# Tuning a nanobody against an acylphosphatase

An aspartate sits on a helix of the acylphosphatase from Methylococcaceae, a negative charge next to a hydrophobic leucine and valine. That helix and a neighbouring strand edge form the site for the nanobody followed here. All structures and outcomes below come from a structure prediction model rather than measurement, so real binding may differ.

Target sequence: MNTIHIIVSGRVQGVYFRAHTKKQAIKQGITGFVSNKKDGSVEIVACANQQSLDSFVSWCNKGPLLAKVSNVLVNDHSITESFTQFEIR

Starting nanobody: EVQLLESGGGLVQAGDSLRLSCAASGRTFSDYSMGWFRQAPGKEREFVAAINPNGNILYYADSVKGRFTISRDNAKNTVYLQMNSLKPEDTAIYYCAALRGSSIYAMTNKDEYQYWGQGTQVTVSS

A model of the two together, with the target as the first chain:
Amino acid sequence: MNTIHIIVSGRVQGVYFRAHTKKQAIKQGITGFVSNKKDGSVEIVACANQQSLDSFVSWCNKGPLLAKVSNVLVNDHSITESFTQFEIR
Amino acid sequence: EVQLLESGGGLVQAGDSLRLSCAASGRTFSDYSMGWFRQAPGKEREFVAAINPNGNILYYADSVKGRFTISRDNAKNTVYLQMNSLKPEDTAIYYCAALRGSSIYAMTNKDEYQYWGQGTQVTVSS
């Protein structure tokens, strides 16, 4: 199990990104959260095995139909919070 | 065959910036993820940053997040590492590396990279 921090940039707010992210995360067994940032990006913390995280980041790069993703920034997590579900924050 | 050559290293003061370049030659550069790694004396080579072939998925080690920026120019077959707010702890030989593929596991794992440059020394004095 690994945890990553993802920042998704582009036209990604106001397009149901967070709702679709939660749906995708539940489907793939990912815990963590998604939230809108004030700069217009979407922040995601995702915890899962490496294969699930690779698939999940690939989905983030596409996003839901109405989104236009320009960049996906991925970092090793330094956050010590544990997650039992995937939340919209 | 892909050949990689780093440049732009040097001696700087803490707080300064440097920009490293990595020129690639050989087969199609745009099919490769590119990574920067570094090795300080007496330590293992560690991951710094990686960028996927299209340039839109970026990955950074926590120790450099917010200070370093990886970018690529596929028309020039070049990958860059902009290093801002340099610290003495950033002192190392910096290596450019190439990997076919784009999985997160592979892009951050030195053992998955197929081609390596010779390295460029970056020294940050206090």

Numbering runs sequentially along each chain, not by an antibody scheme. At the start, the nanobody's Asn56 and Leu58 in CDR2 and its framework Tyr60 pair backbone to backbone with target Val72 and Val74, while CDR3 meets the helix around target Asp54. Each trial mutates the best nanobody so far, called the parent, which is kept unless a variant beats it.

1. Three CDR3 mutations come together: serine 103 to alanine, isoleucine 104 to methionine and tyrosine 105 to proline. Ser103 grazes target Asp54, Ile104 lies against target Leu53, Asp54 and Val57, and Tyr105 meets target Gln50. Predicted affinity falls, and the model cannot place the variant reliably. Proline may distort the loop, but its effect is not isolated.

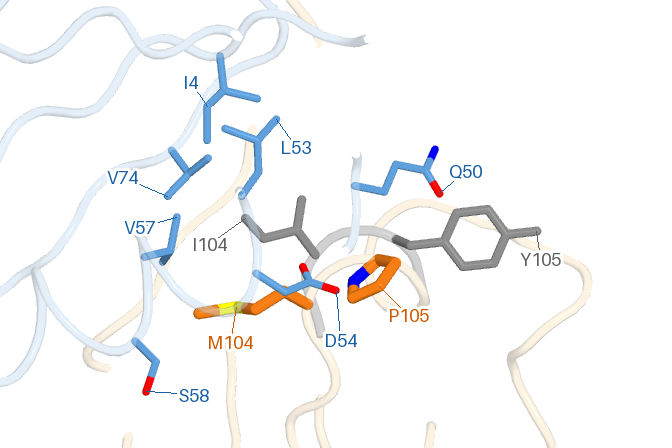
Isoleucine 104 to methionine and tyrosine 105 to proline, overlaid on the parent's pose, with old side chains gray, new ones orange and target residues such as Gln50 and Asp54 blue. These views use one predicted model apiece and draw its polar contacts as dashes; a bond that most other predictions lack is treated as absent in the text.

2. Tyrosine 105 to phenylalanine removes the hydroxyl from a ring that touches only target Gln50. Predicted affinity rises sharply, and this becomes the parent. The ring now nestles among target Asn2, Ile4, Gln50, Leu53 and Asp54, and the binder's Ser103 gains a hydrogen bond to that aspartate. Without a polar tip to satisfy, the ring can probably settle further into this partly hydrophobic patch.

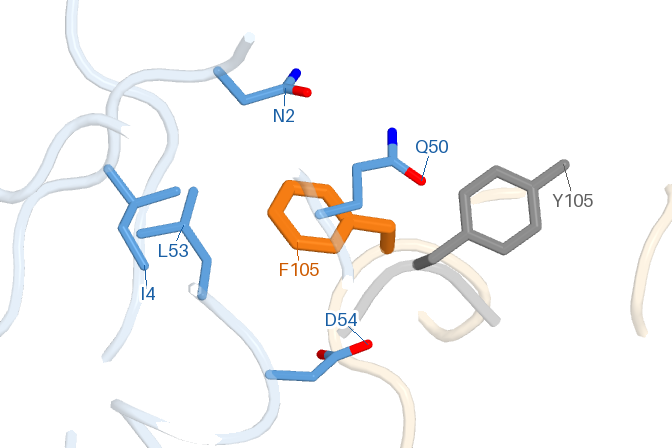
Tyrosine 105 to phenylalanine, with target Asn2, Ile4, Gln50, Leu53 and Asp54.

3. Phenylalanine 105 to tyrosine returns the hydroxyl to that patch, alongside glutamine 114 to aspartate at a CDR3 position with no lasting target contact. The variant is predicted to bind much more weakly. The ring retreats to target Gln50 alone, and the binder's Tyr59 loses touch with target Asn75. This mirrors trial 2, making the hydroxyl the likelier cause.

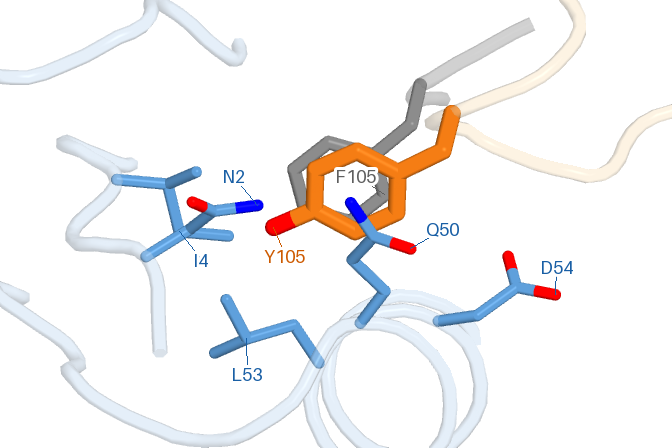
Phenylalanine 105 to tyrosine, near target Ile4, Gln50 and Leu53.

4. Serine 103 to leucine replaces a hydrogen bond partner of target Asp54. Predicted affinity is essentially unchanged, so the parent stays. Leucine rests against the aspartate, while the binder's Phe105 stops doing so. The gains and losses may simply cancel.

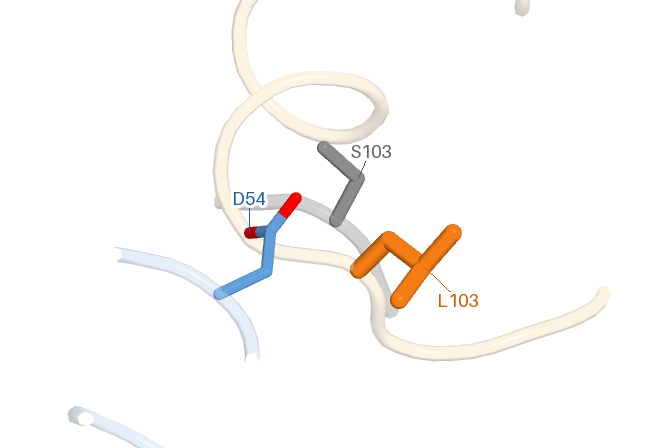
Serine 103 to leucine, beside target Asp54.

5. Asparagine 56 to tryptophan is paired with phenylalanine 105 to valine. Asn56 hydrogen bonds to target Asn61 and the Val72 backbone, and Phe105 covers the patch around target Leu53. Predicted affinity falls steeply, with no dependable binding geometry. A lost polar partner and an underfilled patch are both plausible causes.

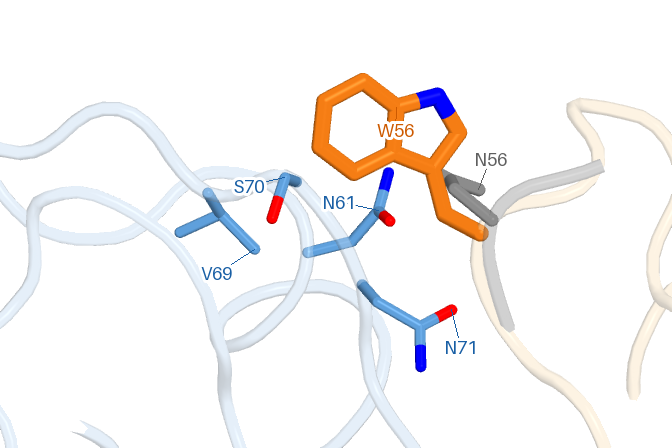
Asparagine 56 to tryptophan, near target Asn61, Ser70 and Asn71.

6. This trial combines asparagine 56 to phenylalanine, isoleucine 57 to phenylalanine and isoleucine 104 to valine. Asn56 and Ile57 both meet target Asn61, and both isoleucines touch target Val57. Predicted affinity is far lower, and the nanobody's placement is uncertain. Two adjacent rings may crowd the space between helix and strand.

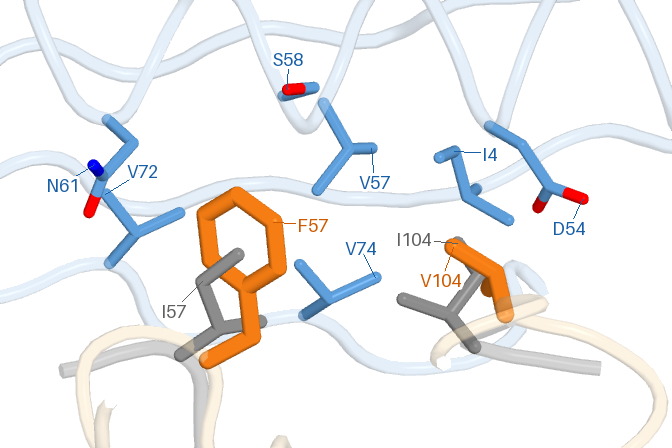
Isoleucine 57 to phenylalanine and isoleucine 104 to valine, around target Asp54, Val57 and Asn61.

7. Tyrosine 59 to glycine accompanies phenylalanine 105 to asparagine. Tyr59, in CDR2, lies along target Val74, Asn75 and Asp76 and hydrogen bonds to the last, while Phe105 sits by target Leu53. The pair is predicted to bind far more weakly, and no clear pose emerges. Removing both rings probably strips packing from strand and helix at once.

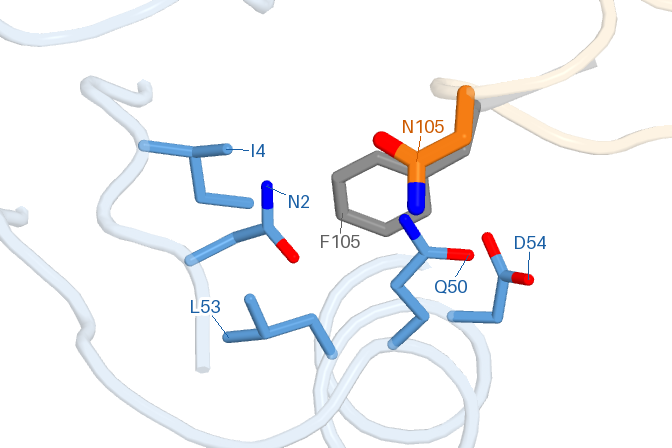
Phenylalanine 105 to asparagine, overlaid on the parent's pose near target Ile4, Gln50 and Leu53.

8. Isoleucine 104 to arginine changes a residue that touches target Val57 and hydrogen bonds through its backbone to target Asp54. Predicted affinity falls a long way, and the model finds no convincing pose. Despite the aspartates nearby, a long, charged side chain seems ill suited to this hydrophobic spot.

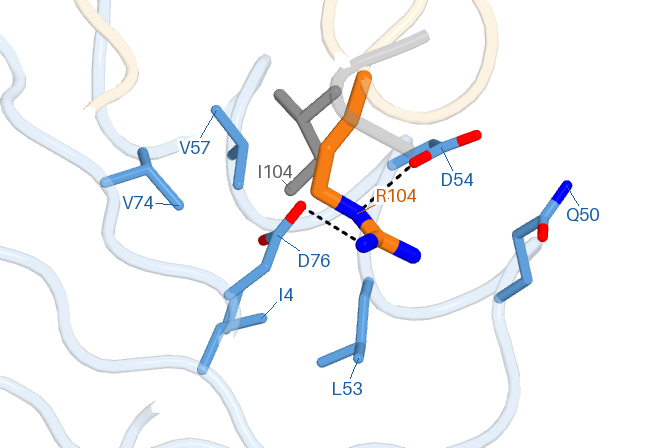
Isoleucine 104 to arginine, with target Leu53, Asp54, Val57 and Asp76.

9. Isoleucine 57 to leucine comes with leucine 58 to asparagine. Ile57 contacts target Val57 and Asn61, and Leu58 pairs its backbone with the target strand. Predicted affinity is lower. Asn58 keeps the pairing and adds a hydrogen bond to target Asn71, but Leu57 no longer reaches target Asn61. The new bond, which competes with water, may not repay the lost packing.

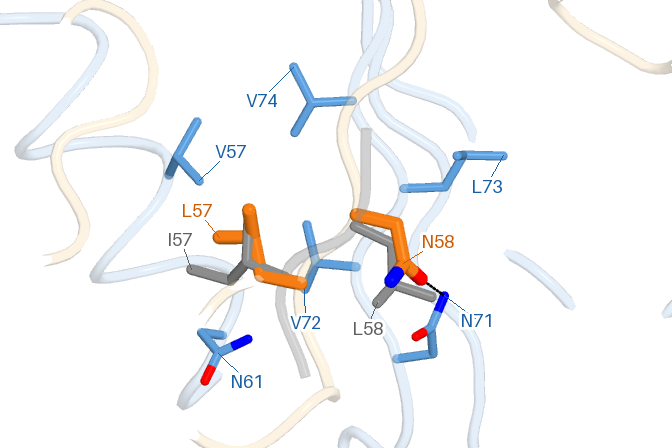
Isoleucine 57 to leucine and leucine 58 to asparagine, with target Val57, Asn61 and Asn71.

10. The mutations are asparagine 56 to phenylalanine, leucine 58 to valine and isoleucine 104 to tyrosine. The first two positions pair with the target strand, and the third meets target Asp54 and Val57. A large fall in predicted affinity follows, without a trustworthy pose. Trials 5 and 6 also replace Asn56, suggesting that its bond to target Asn61 matters, though none of the three isolates it.

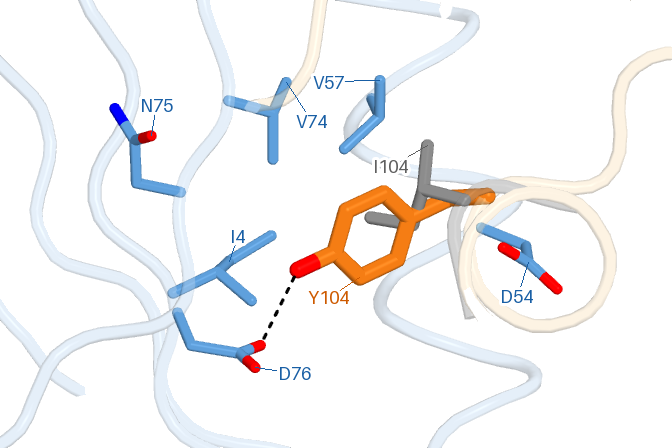
Isoleucine 104 to tyrosine, near target Asp54, Val57 and Val74.

11. Isoleucine 104 to tyrosine now appears alone, at the contact with target Asp54 and Val57. The variant is predicted to bind more weakly. Tyr104 keeps the backbone bond, reaches target Ile4 and Val74 and hydrogen bonds to target Asp76, and the binder's Asp62 bonds to target Ser78. However, the binder's Tyr59 loses a hydrogen bond to Asp76, and target Val57 loses both its isoleucine partners. The larger ring appears to displace better contacts than it adds.

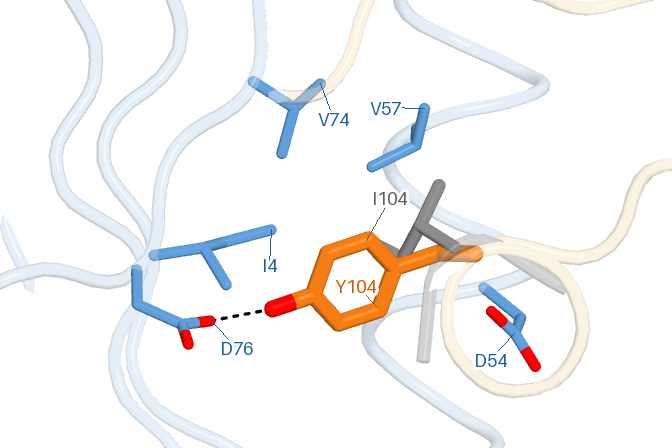
Isoleucine 104 to tyrosine, with target Ile4, Val57, Val74 and Asp76.

12. Leucine 58 to isoleucine, tyrosine 59 to tryptophan and phenylalanine 105 to leucine alter two residues on the target strand and one by the helix. Predicted affinity falls. Ile58 picks up target Leu73 and Trp59 reaches target Ile4, but the hydrogen bonds from position 59 to target Asp76 disappear, and Leu105 misses target Asn2 and Ile4. Either loss could explain the result.

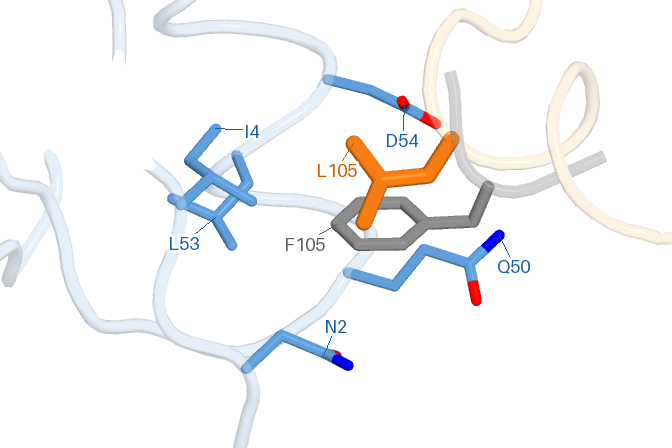
Phenylalanine 105 to leucine, among target Asn2, Ile4, Gln50, Leu53 and Asp54.

13. Isoleucine 57 to arginine joins tyrosine 59 to tryptophan and isoleucine 104 to valine. The isoleucines flank target Val57, and Tyr59 bonds to target Asp76. Predicted affinity is much lower, and the complex is poorly defined. Putting a charge beside the target's valine while trimming its other neighbour may be responsible.

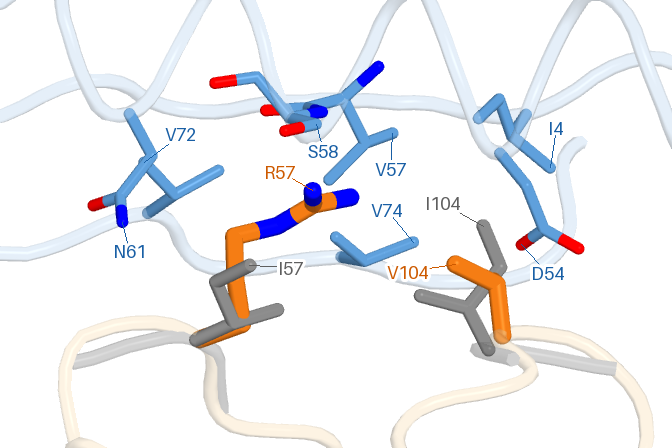
Isoleucine 57 to arginine and isoleucine 104 to valine, overlaid on the parent's pose around target Asp54, Val57 and Asn61.

14. This trial makes leucine 58 to methionine, serine 103 to leucine and threonine 108 to lysine. Leu58 offers only backbone bonds, Ser103 bonds to target Asp54, and Thr108 in CDR3 has no stable contact. Predicted affinity rises, and all three mutations pass into the new parent. Met58 adds packing against target Asn71 and Leu73, Leu103 leans on target Asp54, and Lys108 forms a salt bridge with target Asp76. Since Leu103 is neutral in trial 4, the methionine, the lysine or both probably supply the gain.

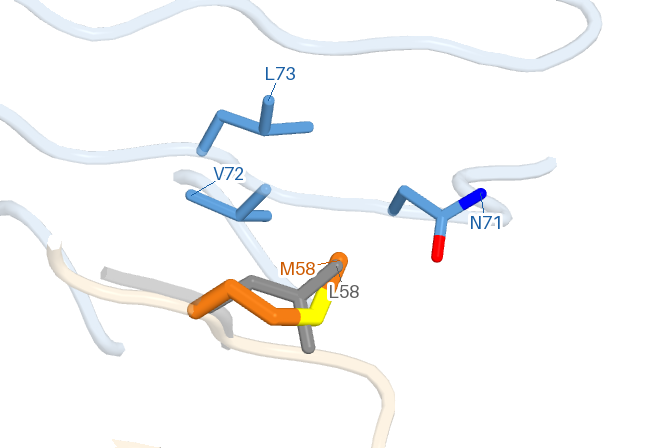
Leucine 58 to methionine, beside target Asn71, Val72 and Leu73.

15. Isoleucine 57 to histidine, tyrosine 59 to histidine and lysine 108 to glutamine change one partner of target Val57 and two of target Asp76. The result is predicted to bind far more weakly, with no settled pose. Glutamine cannot form the salt bridge, and the more polar histidines likely pack less well.

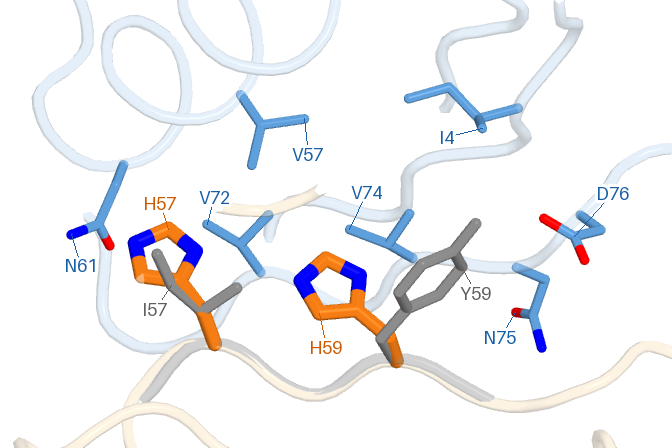
Isoleucine 57 to histidine and tyrosine 59 to histidine, overlaid on the parent's pose near target Val57, Val74 and Asp76.

16. Glycine 101 to serine and glutamate 112 to serine affect CDR3 residues with no persistent target contact. Predicted affinity is higher, and the variant becomes the parent. Neither serine engages the target, so the contacts do not explain the gain.

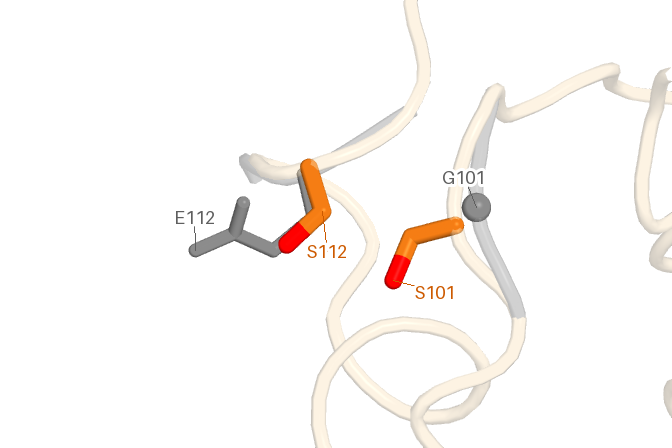
Glycine 101 to serine and glutamate 112 to serine, with no target residue near enough to draw.

17. Tyrosine 59 to leucine replaces the ring that spans target Val74, Asn75 and Asp76. Predicted affinity falls. Leucine touches only Val74, probably because it has neither the reach nor the hydroxyl to engage the aspartate.

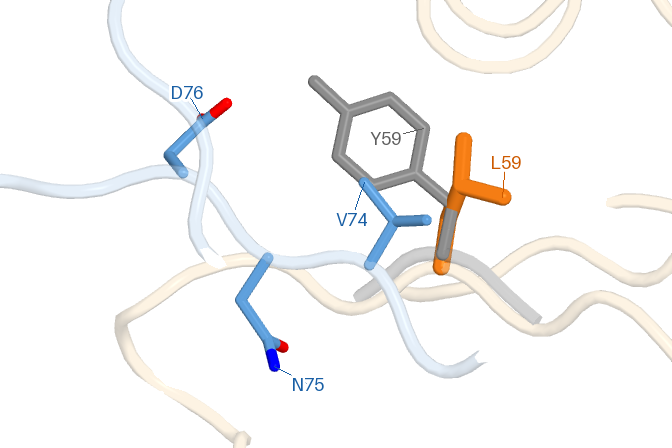
Tyrosine 59 to leucine, with target Val74, Asn75 and Asp76.

18. Glycine 55 to leucine is combined with phenylalanine 105 to tyrosine. Gly55 in CDR2 makes no regular contact, whereas Phe105 touches target Asn2, Gln50 and Leu53 and bonds through its backbone to Asp54. Predicted affinity is far lower. Leu55 finds no partner, and Tyr105 again keeps only Gln50. The hydroxyl is the likely problem, though the leucine may contribute.

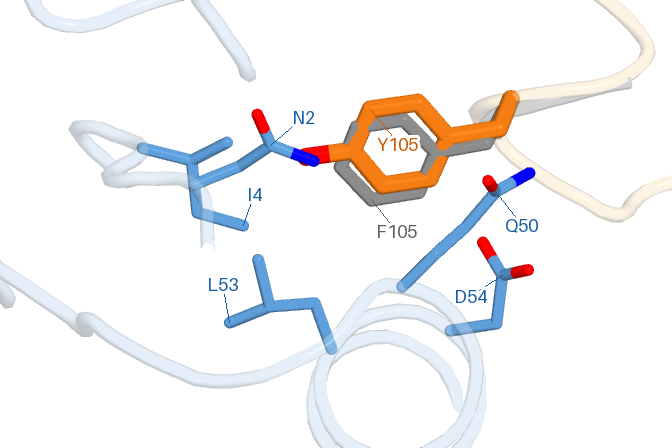
Phenylalanine 105 to tyrosine, near target Asn2, Gln50, Leu53 and Asp54.

19. Glycine 55 to threonine changes that same noncontacting position alone. The variant is predicted to bind more weakly. Thr55 only brushes target Asn71, which explains little. Glycine may allow a backbone turn that a branched residue resists.

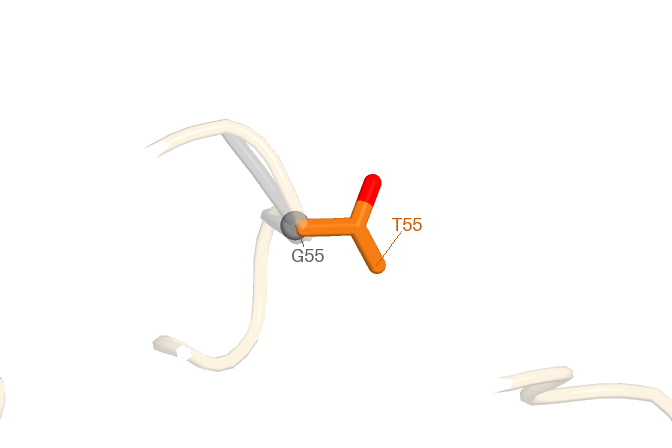
Glycine 55 to threonine, with no target residue close enough to show.

The best design is the one from trial 16, predicted to bind much more tightly than the start. It carries Phe105 from trial 2, Met58, Leu103 and Lys108 from trial 14, and Ser101 and Ser112 from trial 16.

Final nanobody: EVQLLESGGGLVQAGDSLRLSCAASGRTFSDYSMGWFRQAPGKEREFVAAINPNGNIMYYADSVKGRFTISRDNAKNTVYLQMNSLKPEDTAIYYCAALRSSLIFAMKNKDSYQYWGQGTQVTVSS

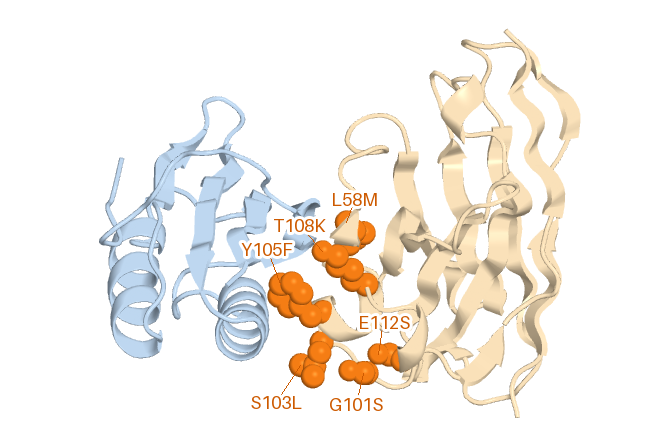
The final complex, with the target pale blue, the nanobody pale orange and side chains that differ from the start as orange spheres.

The predictions favor a binder that holds both strand and helix. Along the strand, binder positions 56, 58 and 60 supply backbone pairing. Asn56 adds a hydrogen bond to target Asn61, and Met58 adds packing on target Asn71. Target Asp76 is best served by a hydrogen bond from the binder's Tyr59, probably helped by a positive charge at 108.

On the helix, the predictions favor isoleucines at binder positions 57 and 104 around target Val57 and, most clearly, phenylalanine at 105 by target Leu53. Position 103 accepts serine or leucine. They argue against tyrosine at 105, arginine or tyrosine at 104, leucine at 59 and threonine in place of Gly55. On the weaker evidence of combined mutations, they also disfavor bulky rings at 56, charged or aromatic residues at 57 and smaller side chains at 105.